# Mutations in a minibinder against a nuclear transport factor 2 family protein

The target was a nuclear transport factor 2 family protein from an unclassified Brenneria.

Target sequence: MGYSAKRHVLAALRQIITSPVHNPALMTELFDADYEQWVNGNYLCYEDFLHHMALLKQVTRSMTLTIVAVASQGDEVLTHHLVDVEKQDGARSTIQVLAHFTLRNQRIYRCSELTHLVSGDHQDADLGSRVSV

Starting binder sequence: MRRRMLSEEEREEFRRVLRAAYRFFREHGLMTAREAKAYLTYVLVQIGMSEEEAKEMIREIAEEVEAERR

Predicted complex (target, then binder):
């Protein structure tokens, strides 16, 4: 079977979210060097995104991904998914994400997402885009 | 501008995603019906669907979900 943008995005989400540690080398394989992200309208460049992921892994004990639905056409992928977060202190939050991915050269090039804290601590509302501690 | 031909399978996949998202936004009080329709139509257009086709799909989804809610 050949390349599939849908499979690439799903694999990327699973590896990034469920891995217990931040893995920059893996992210270089999955993402375009000029990756751009928007979370709730807020722009993150690739460096911001890497910082965000590193911080997220520092403050969380584990994260679990649930794919509610996924669709794709060519290099465009749309996911509706949930992220269940267990923080280091044992507190739990659930974040809903609707994400639109665009791929280029078999790597994720852009992502625009809308996120919502479904349950958990109100202070966790920005977990999806936090870049500083 | 960017128009894409969707297979019937692809169209149904997108419909399922947007229906689930619409239902979620409405059931959890995250958006009004107007807000959810506008946002989800925008998402489909960014993916490459024509505005007319996107509006029709989202209108149908909204009718289905709102009927469930009574």
């Amino acid at each position: 079977m050949g390349y599939s943008a849908k499979r690439h995005v799903l694999a990327a989400l699973r590896q990034i979210i469920t891995s217990p540690v931040h893995n920059p080398a893996l992210m270089t394989e999955l993402f375009d060097a000029d990756y751009e992200q928007w979370v709730n309208g807020n722009y993150l460049c690739y460096e911001d995104f890497l910082h965000h992921m590193a911080l997220l892994k520092q403050v969380t004990r584990s994260m679990t991904l649930t794919i509610v639905a996924v669709a794709s056409q060519g290099d465009e992928v749309l996911t509706h998914h949930l992220v269940d977060v267990e923080k280091q202190d044992g507190a739990r939050s659930t974040i809903q994400v609707l994400a639109h991915f665009t791929l280029r050269n078999q790597r994720i090039y852009r992502c625009s997402e809308l996120t919502h804290l479904v349950s958990g601590d109100h202070q966790d509302a920005d977990l999806g885009s936090r870049v500083s501690v | 501008m960017r128009r894409r031909m969707l297979s019937e399978e692809e169209r149904e996949e997108f419909r399922r995603v947007l229906r689930a998202a619409y239902r979620f936004f409405r059931e959890h009080g995250l958006m009004t019906a107007r807000e959810a329709k506008a946002y989800l139509t925008y998402v489909l257009v960014q993916i490459g669907m024509s505005e007319e086709e996107a509006k029709e799909m989202i209108r149908e989804i909204a009718e289905e979900v709102e009927a469930e809610r009574r």

All structures and binding effects described here were inferred by computation, and none was observed experimentally.

## Helix 1 and the adjoining loop

Trial 1 introduced L18F/F24W, and predicted affinity was compromised. In the starting design, the first parent, these helix 1 residues lay against the target's strands: L18 on target L78, and F24 on target H80, L82, Q96 and V118. The variant could not be docked reliably. Both mutations enlarged a hydrophobic side chain already in contact, so crowding was plausible, although neither was tested alone.

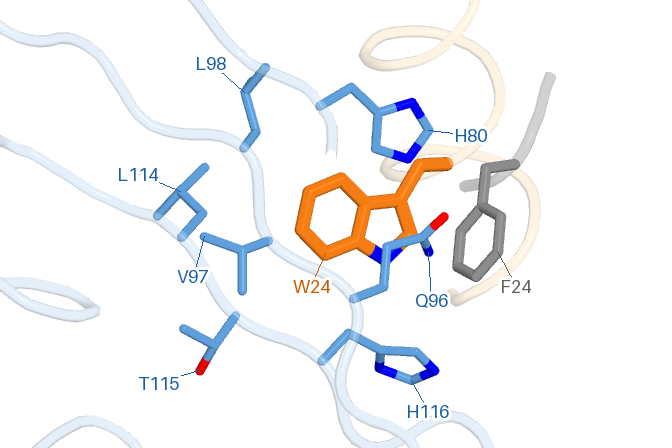
F24W near target H80, Q96, L98, L114 and H116, with the old side chain in gray, the new one in orange and target residues in blue. Dashes in these pictures mark polar contacts in a single prediction; some don't hold up in repeat predictions, and the text doesn't count them.

When L30M was introduced in trial 2, the modelled complex was weaker. Binder L30, in the loop after helix 1, had rested on target H116, whereas the variant's placement was uncertain. Flexible methionine may have made a less well-defined contact than branched leucine.

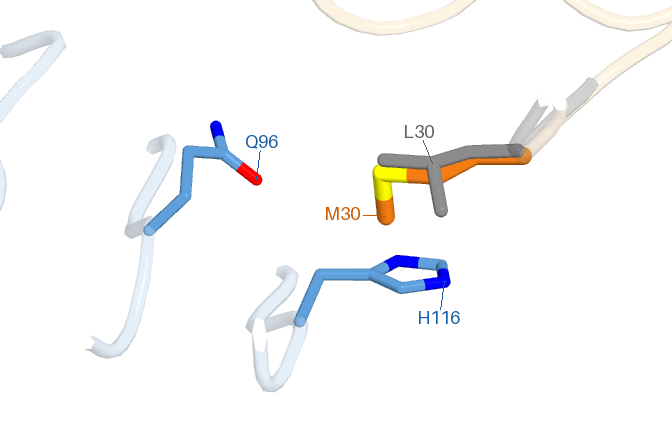
L30M near target Q96 and H116, with the variant overlaid on the parent's pose.

In trial 3, our model estimated that A20I greatly diminished binding. Binder A20, in helix 1, had only grazed target V68 and H80, and the variant had no dependable binding mode. Isoleucine was perhaps too large, or too nonpolar, for the space beside the histidine. The starting design remained the parent.

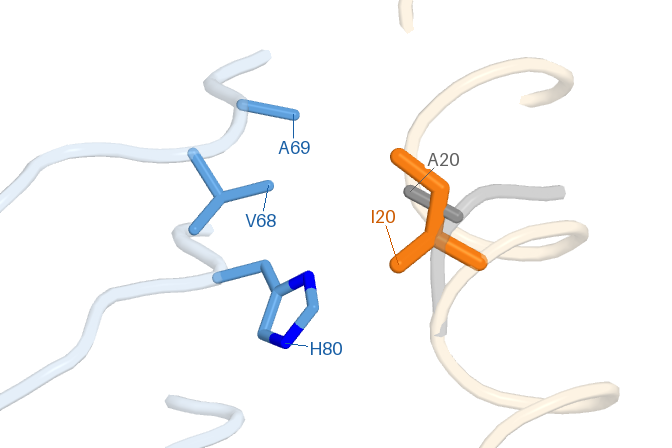
A20I near target V68, A69 and H80.

## Helices 2 and 3 and the N-terminal loop

The mutation in trial 4, I61V, seemed to help predicted binding greatly. Neither isoleucine nor valine at this helix 3 position made a persistent contact with the target, so the contacts did not explain the gain. Removing a methylene group may have altered packing within the binder. This variant became the parent.

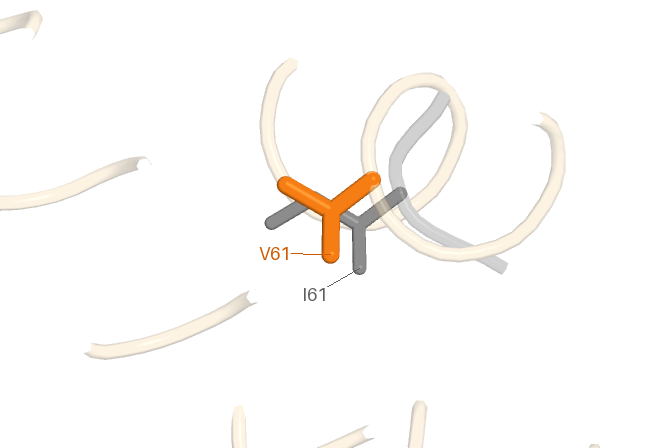
I61V, with no target residue close enough to be drawn.

In trial 5, I47V was predicted to be strongly detrimental relative to the new parent. Binder I47, in helix 2, had reached target E76, L78 and H100, but the shorter valine retained only H100. Binder F24 also exchanged its contact with target H80 for one with H116. Reduced hydrophobic coverage around target L78 may have contributed in this background, and the variant was dropped.

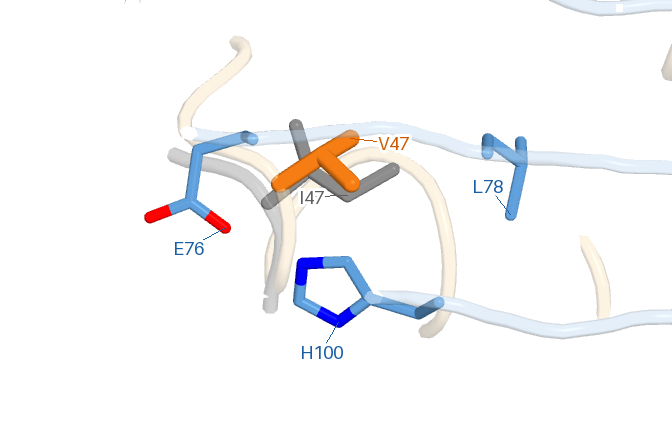
I47V near target E76, L78 and H100.

Predicted affinity for L6M/L40F, in trial 6, was compromised. Methionine at binder position 6, in the N-terminal loop, lay against target Q73 as leucine had. In helix 2, F40 packed against target L98, which L40 had scarcely reached. Binder L18, A21 and F24 gained contacts with target L78, H80 and L82, respectively, while binder E10 lost a hydrogen bond to target Q73. The added packing thus brought no net benefit, and the parent was retained.

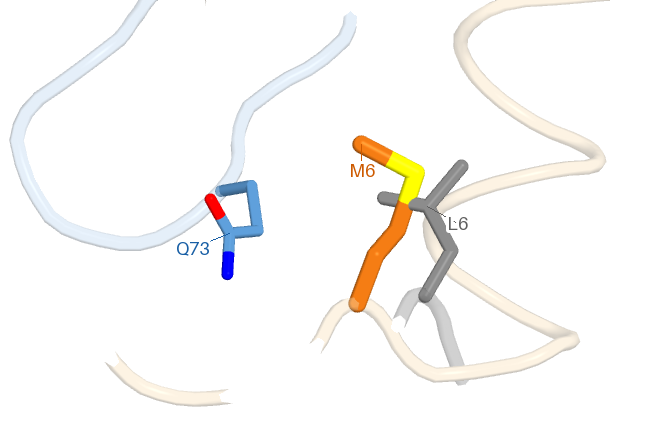
L6M beside target Q73.

When R4L/I47V was introduced in trial 7, the modelled complex was tighter. Binder R4, in the N-terminal loop, had hydrogen-bonded to target Q73 through its backbone, whereas L4 packed against that residue. Binder V47 kept target E76 and H100 but lost L78, and the hydrogen bonds from binder M5 and E10 to target Q73 disappeared. Because I47V alone had been unfavorable on the same parent, the gain pointed to R4L, at least alongside V47. Leucine may have covered the nonpolar part of the glutamine side chain better. Both mutations were carried forward.

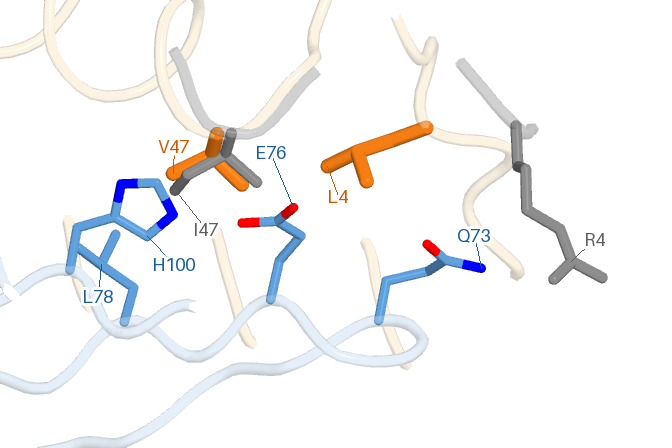
R4L and I47V near target Q73, E76, L78 and H100.

In trial 8, our model estimated that Y39M/V47Y sharply diminished binding. Methionine at binder position 39, in helix 2, preserved the contact with target L114. Binder Y47 gave up target E76, packed against V77, L78 and H100, and hydrogen-bonded to the V77 backbone. Binder M5 regained its backbone hydrogen bond to target Q73, but binder F14 and V43 lost target L78, and binder F25 lost target L114. The bulky tyrosine may have displaced neighboring hydrophobic contacts, although Y39M could also have contributed. The parent was unchanged.

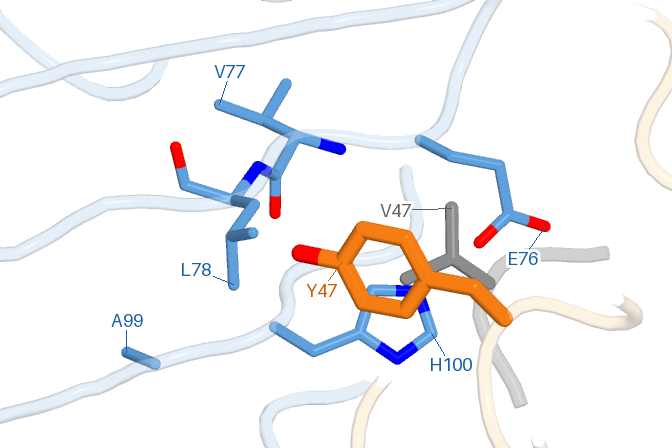
V47Y near target E76, V77, L78, A99 and H100.

## The hydrophobic face and the region around target K6

The trial 9 combination, F14L/F25L/V43I, seemed to hurt predicted binding severely. In the parent, binder F14 had covered target A71, S72 and L78, binder F25 had met target L114 and H116, and binder V43 had touched target L78. No reliable complex emerged for the variant. Removing two aromatic rings from helix 1 while enlarging a helix 2 residue probably disturbed the fit, but the individual effects were unresolved.

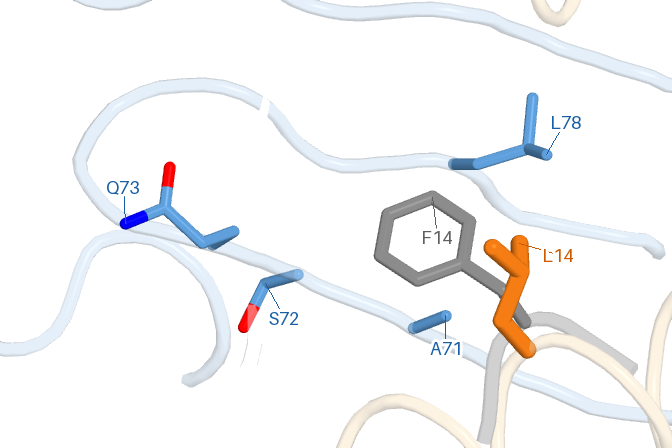
F14L near target A71, S72, Q73 and L78, with the variant overlaid on the parent's pose.

In trial 10, E13G/R16E was predicted to be strongly detrimental. Binder E13, in helix 1, had formed a salt bridge with target K6 and packed against target A71, while binder R16 had only brushed target A69. The variant's position on the target was uncertain. Glycine cannot form the salt bridge and tends to destabilize helices, which made E13G the likelier cause. Neither this variant nor the preceding one was kept.

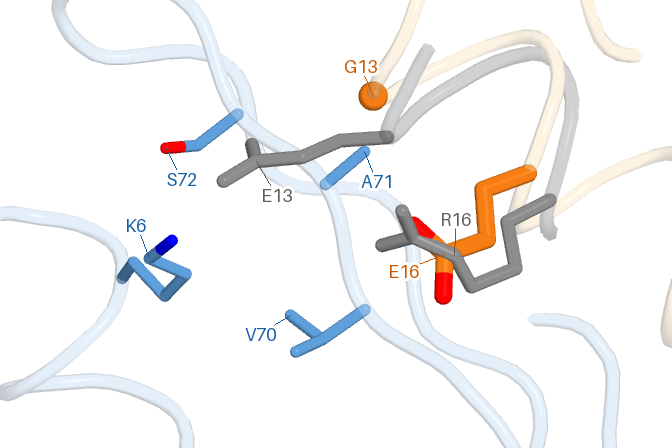
E13G and R16E near target K6, V70, A71 and S72.

Predicted affinity for V17L/Y39K, in trial 11, was improved. Binder L17, in helix 1, kept the valine's contacts with target A69, V70, A71 and L78 and extended to T79. Binder K39 still packed against target L114, presumably through its aliphatic stem. Binder H28 gained target V118, while binder A21 lost target L98 and binder F25 lost target L114. Leucine's longer reach and greater helix propensity offered one explanation, but the credit could not be divided between the mutations. Both entered the parent.

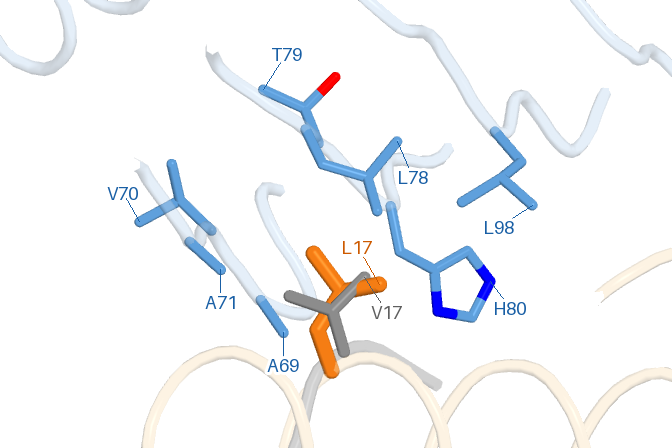
V17L near target A69, V70, A71, L78, T79, H80 and L98.

When E13K was introduced in trial 12, the modelled complex was much weaker. The parent's E13 had paired with target K6 and rested on target A71, and the variant could not be placed with confidence. Lysine would set a positive charge opposite another. Together with trial 10, this suggested a need for the acidic side chain, and E13 was retained.

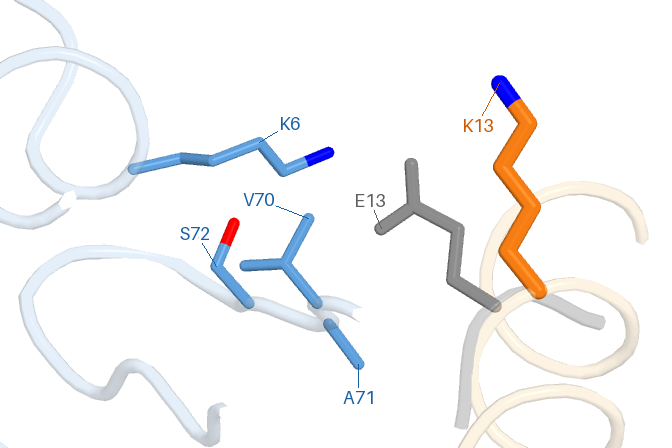
E13K near target K6, V70, A71 and S72, with the variant overlaid on the parent's pose.

## Contacts around target Q73, L114 and H80

In trial 13, our model estimated that L4R/K39E/V47I greatly diminished binding. Binder L4 had packed against target Q73 and E76; arginine kept the former contact and formed a salt bridge with the latter. Binder position 39 still touched target L114, and position 47 still touched target H100, with isoleucine failing to recover L78. The contacts did not account for the loss, but a new salt bridge was evidently no guarantee of a better prediction.

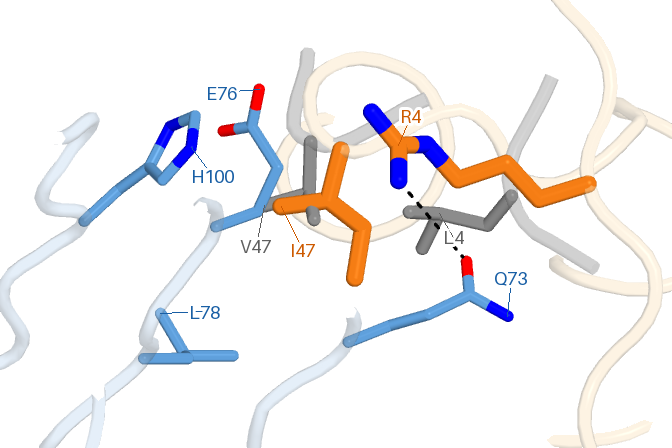
L4R and V47I near target Q73, E76, L78 and H100.

The trial 14 pair, L4M/K39H, seemed to hurt predicted binding substantially. Binder M4 kept target Q73 but lost E76, which binder V47 picked up. Binder H39 touched target L114 as lysine had. These modest shifts did not clearly explain so large an effect, and either mutation could have been responsible.

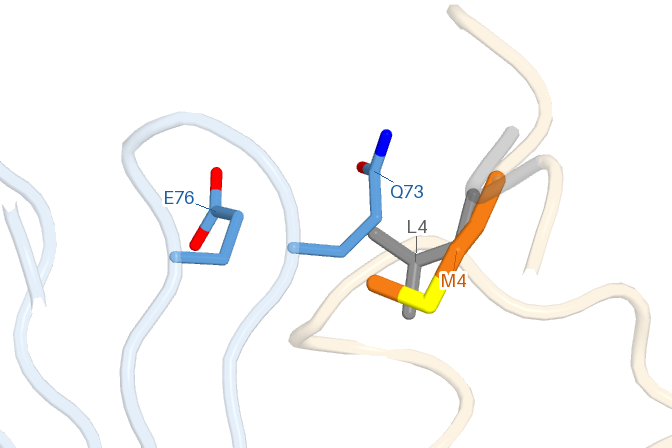
L4M near target Q73 and E76.

In trial 15, K39E alone was predicted to be detrimental relative to the parent. Glutamate maintained the contact with target L114, while binder F25 lost target H116 and binder V47 gained target E76. The shorter, acidic side chain may have suited the edge of this hydrophobic patch less well, although no charged partner was identified. The loss was smaller than in trial 13, suggesting that the reversions at positions 4 and 47 had together added a cost there. The trial 11 design remained the parent.

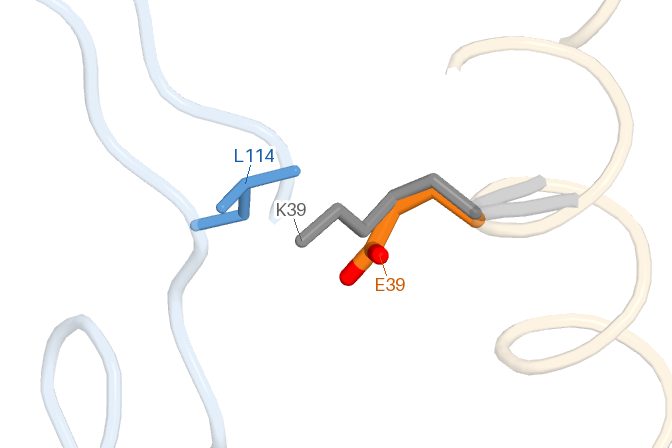
K39E beside target L114.

Predicted affinity for L6F/R16E/A20T, in trial 16, was improved. Binder F6 packed against target Q73 as leucine had, and binder M5 recovered its backbone hydrogen bond to that residue. Position 16 made no persistent target contact before or after. Where alanine had made only marginal contact, binder T20 packed against target V68 and hydrogen-bonded to target H80. Threonine is smaller than the isoleucine of trial 3 and carries a hydroxyl group, so it plausibly suited this partly polar site, although its contribution was not isolated. All three mutations were kept.

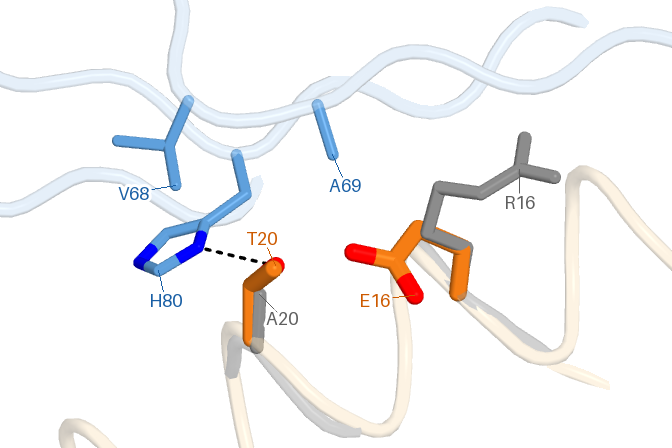
A20T and R16E near target V68, A69 and H80.

## The resulting interface

The best design overall came from trial 16 and carried R4L/L6F/R16E/V17L/A20T/Y39K/I47V/I61V. It was predicted to bind far better than the starting design, with a confidently modelled interface.

Final binder sequence: MRRLMFSEEEREEFRELLRTAYRFFREHGLMTAREAKAKLTYVLVQVGMSEEEAKEMIREVAEEVEAERR

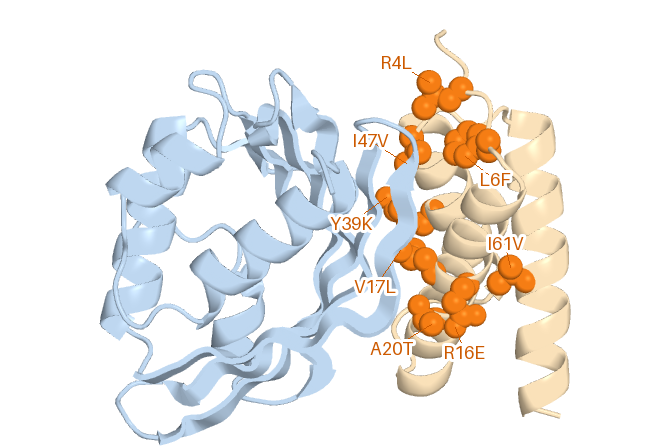
The whole final complex, with the target in pale blue, the binder in pale orange and side chains that differ from the start as orange spheres.

The predictions favored a largely hydrophobic helical face laid across the target's strands. Binder F14, L17 and V43 gathered around target L78, with V47 on target H100. Binder F24 covered target H80, L82, Q96 and V118, with H28 also on V118, while binder F25 and L30 met target H116. The clearest polar preference was glutamate at binder position 13, opposite target K6. Lysine was preferred to glutamate at position 39, beside target L114, and valine to isoleucine at position 61, away from the interface. Favored combinations also placed hydrophobic L4 and F6 against target Q73 and a small hydroxyl-bearing residue, T20, beside target H80.

The predictions argued against charge reversal at binder position 13, isoleucine at 20, methionine at 30, and shortening I47 while R4 was present. Combinations that put glycine at 13, larger aromatic residues at 18, 24, 40 or 47, or leucine in place of F14 and F25 were also disfavored.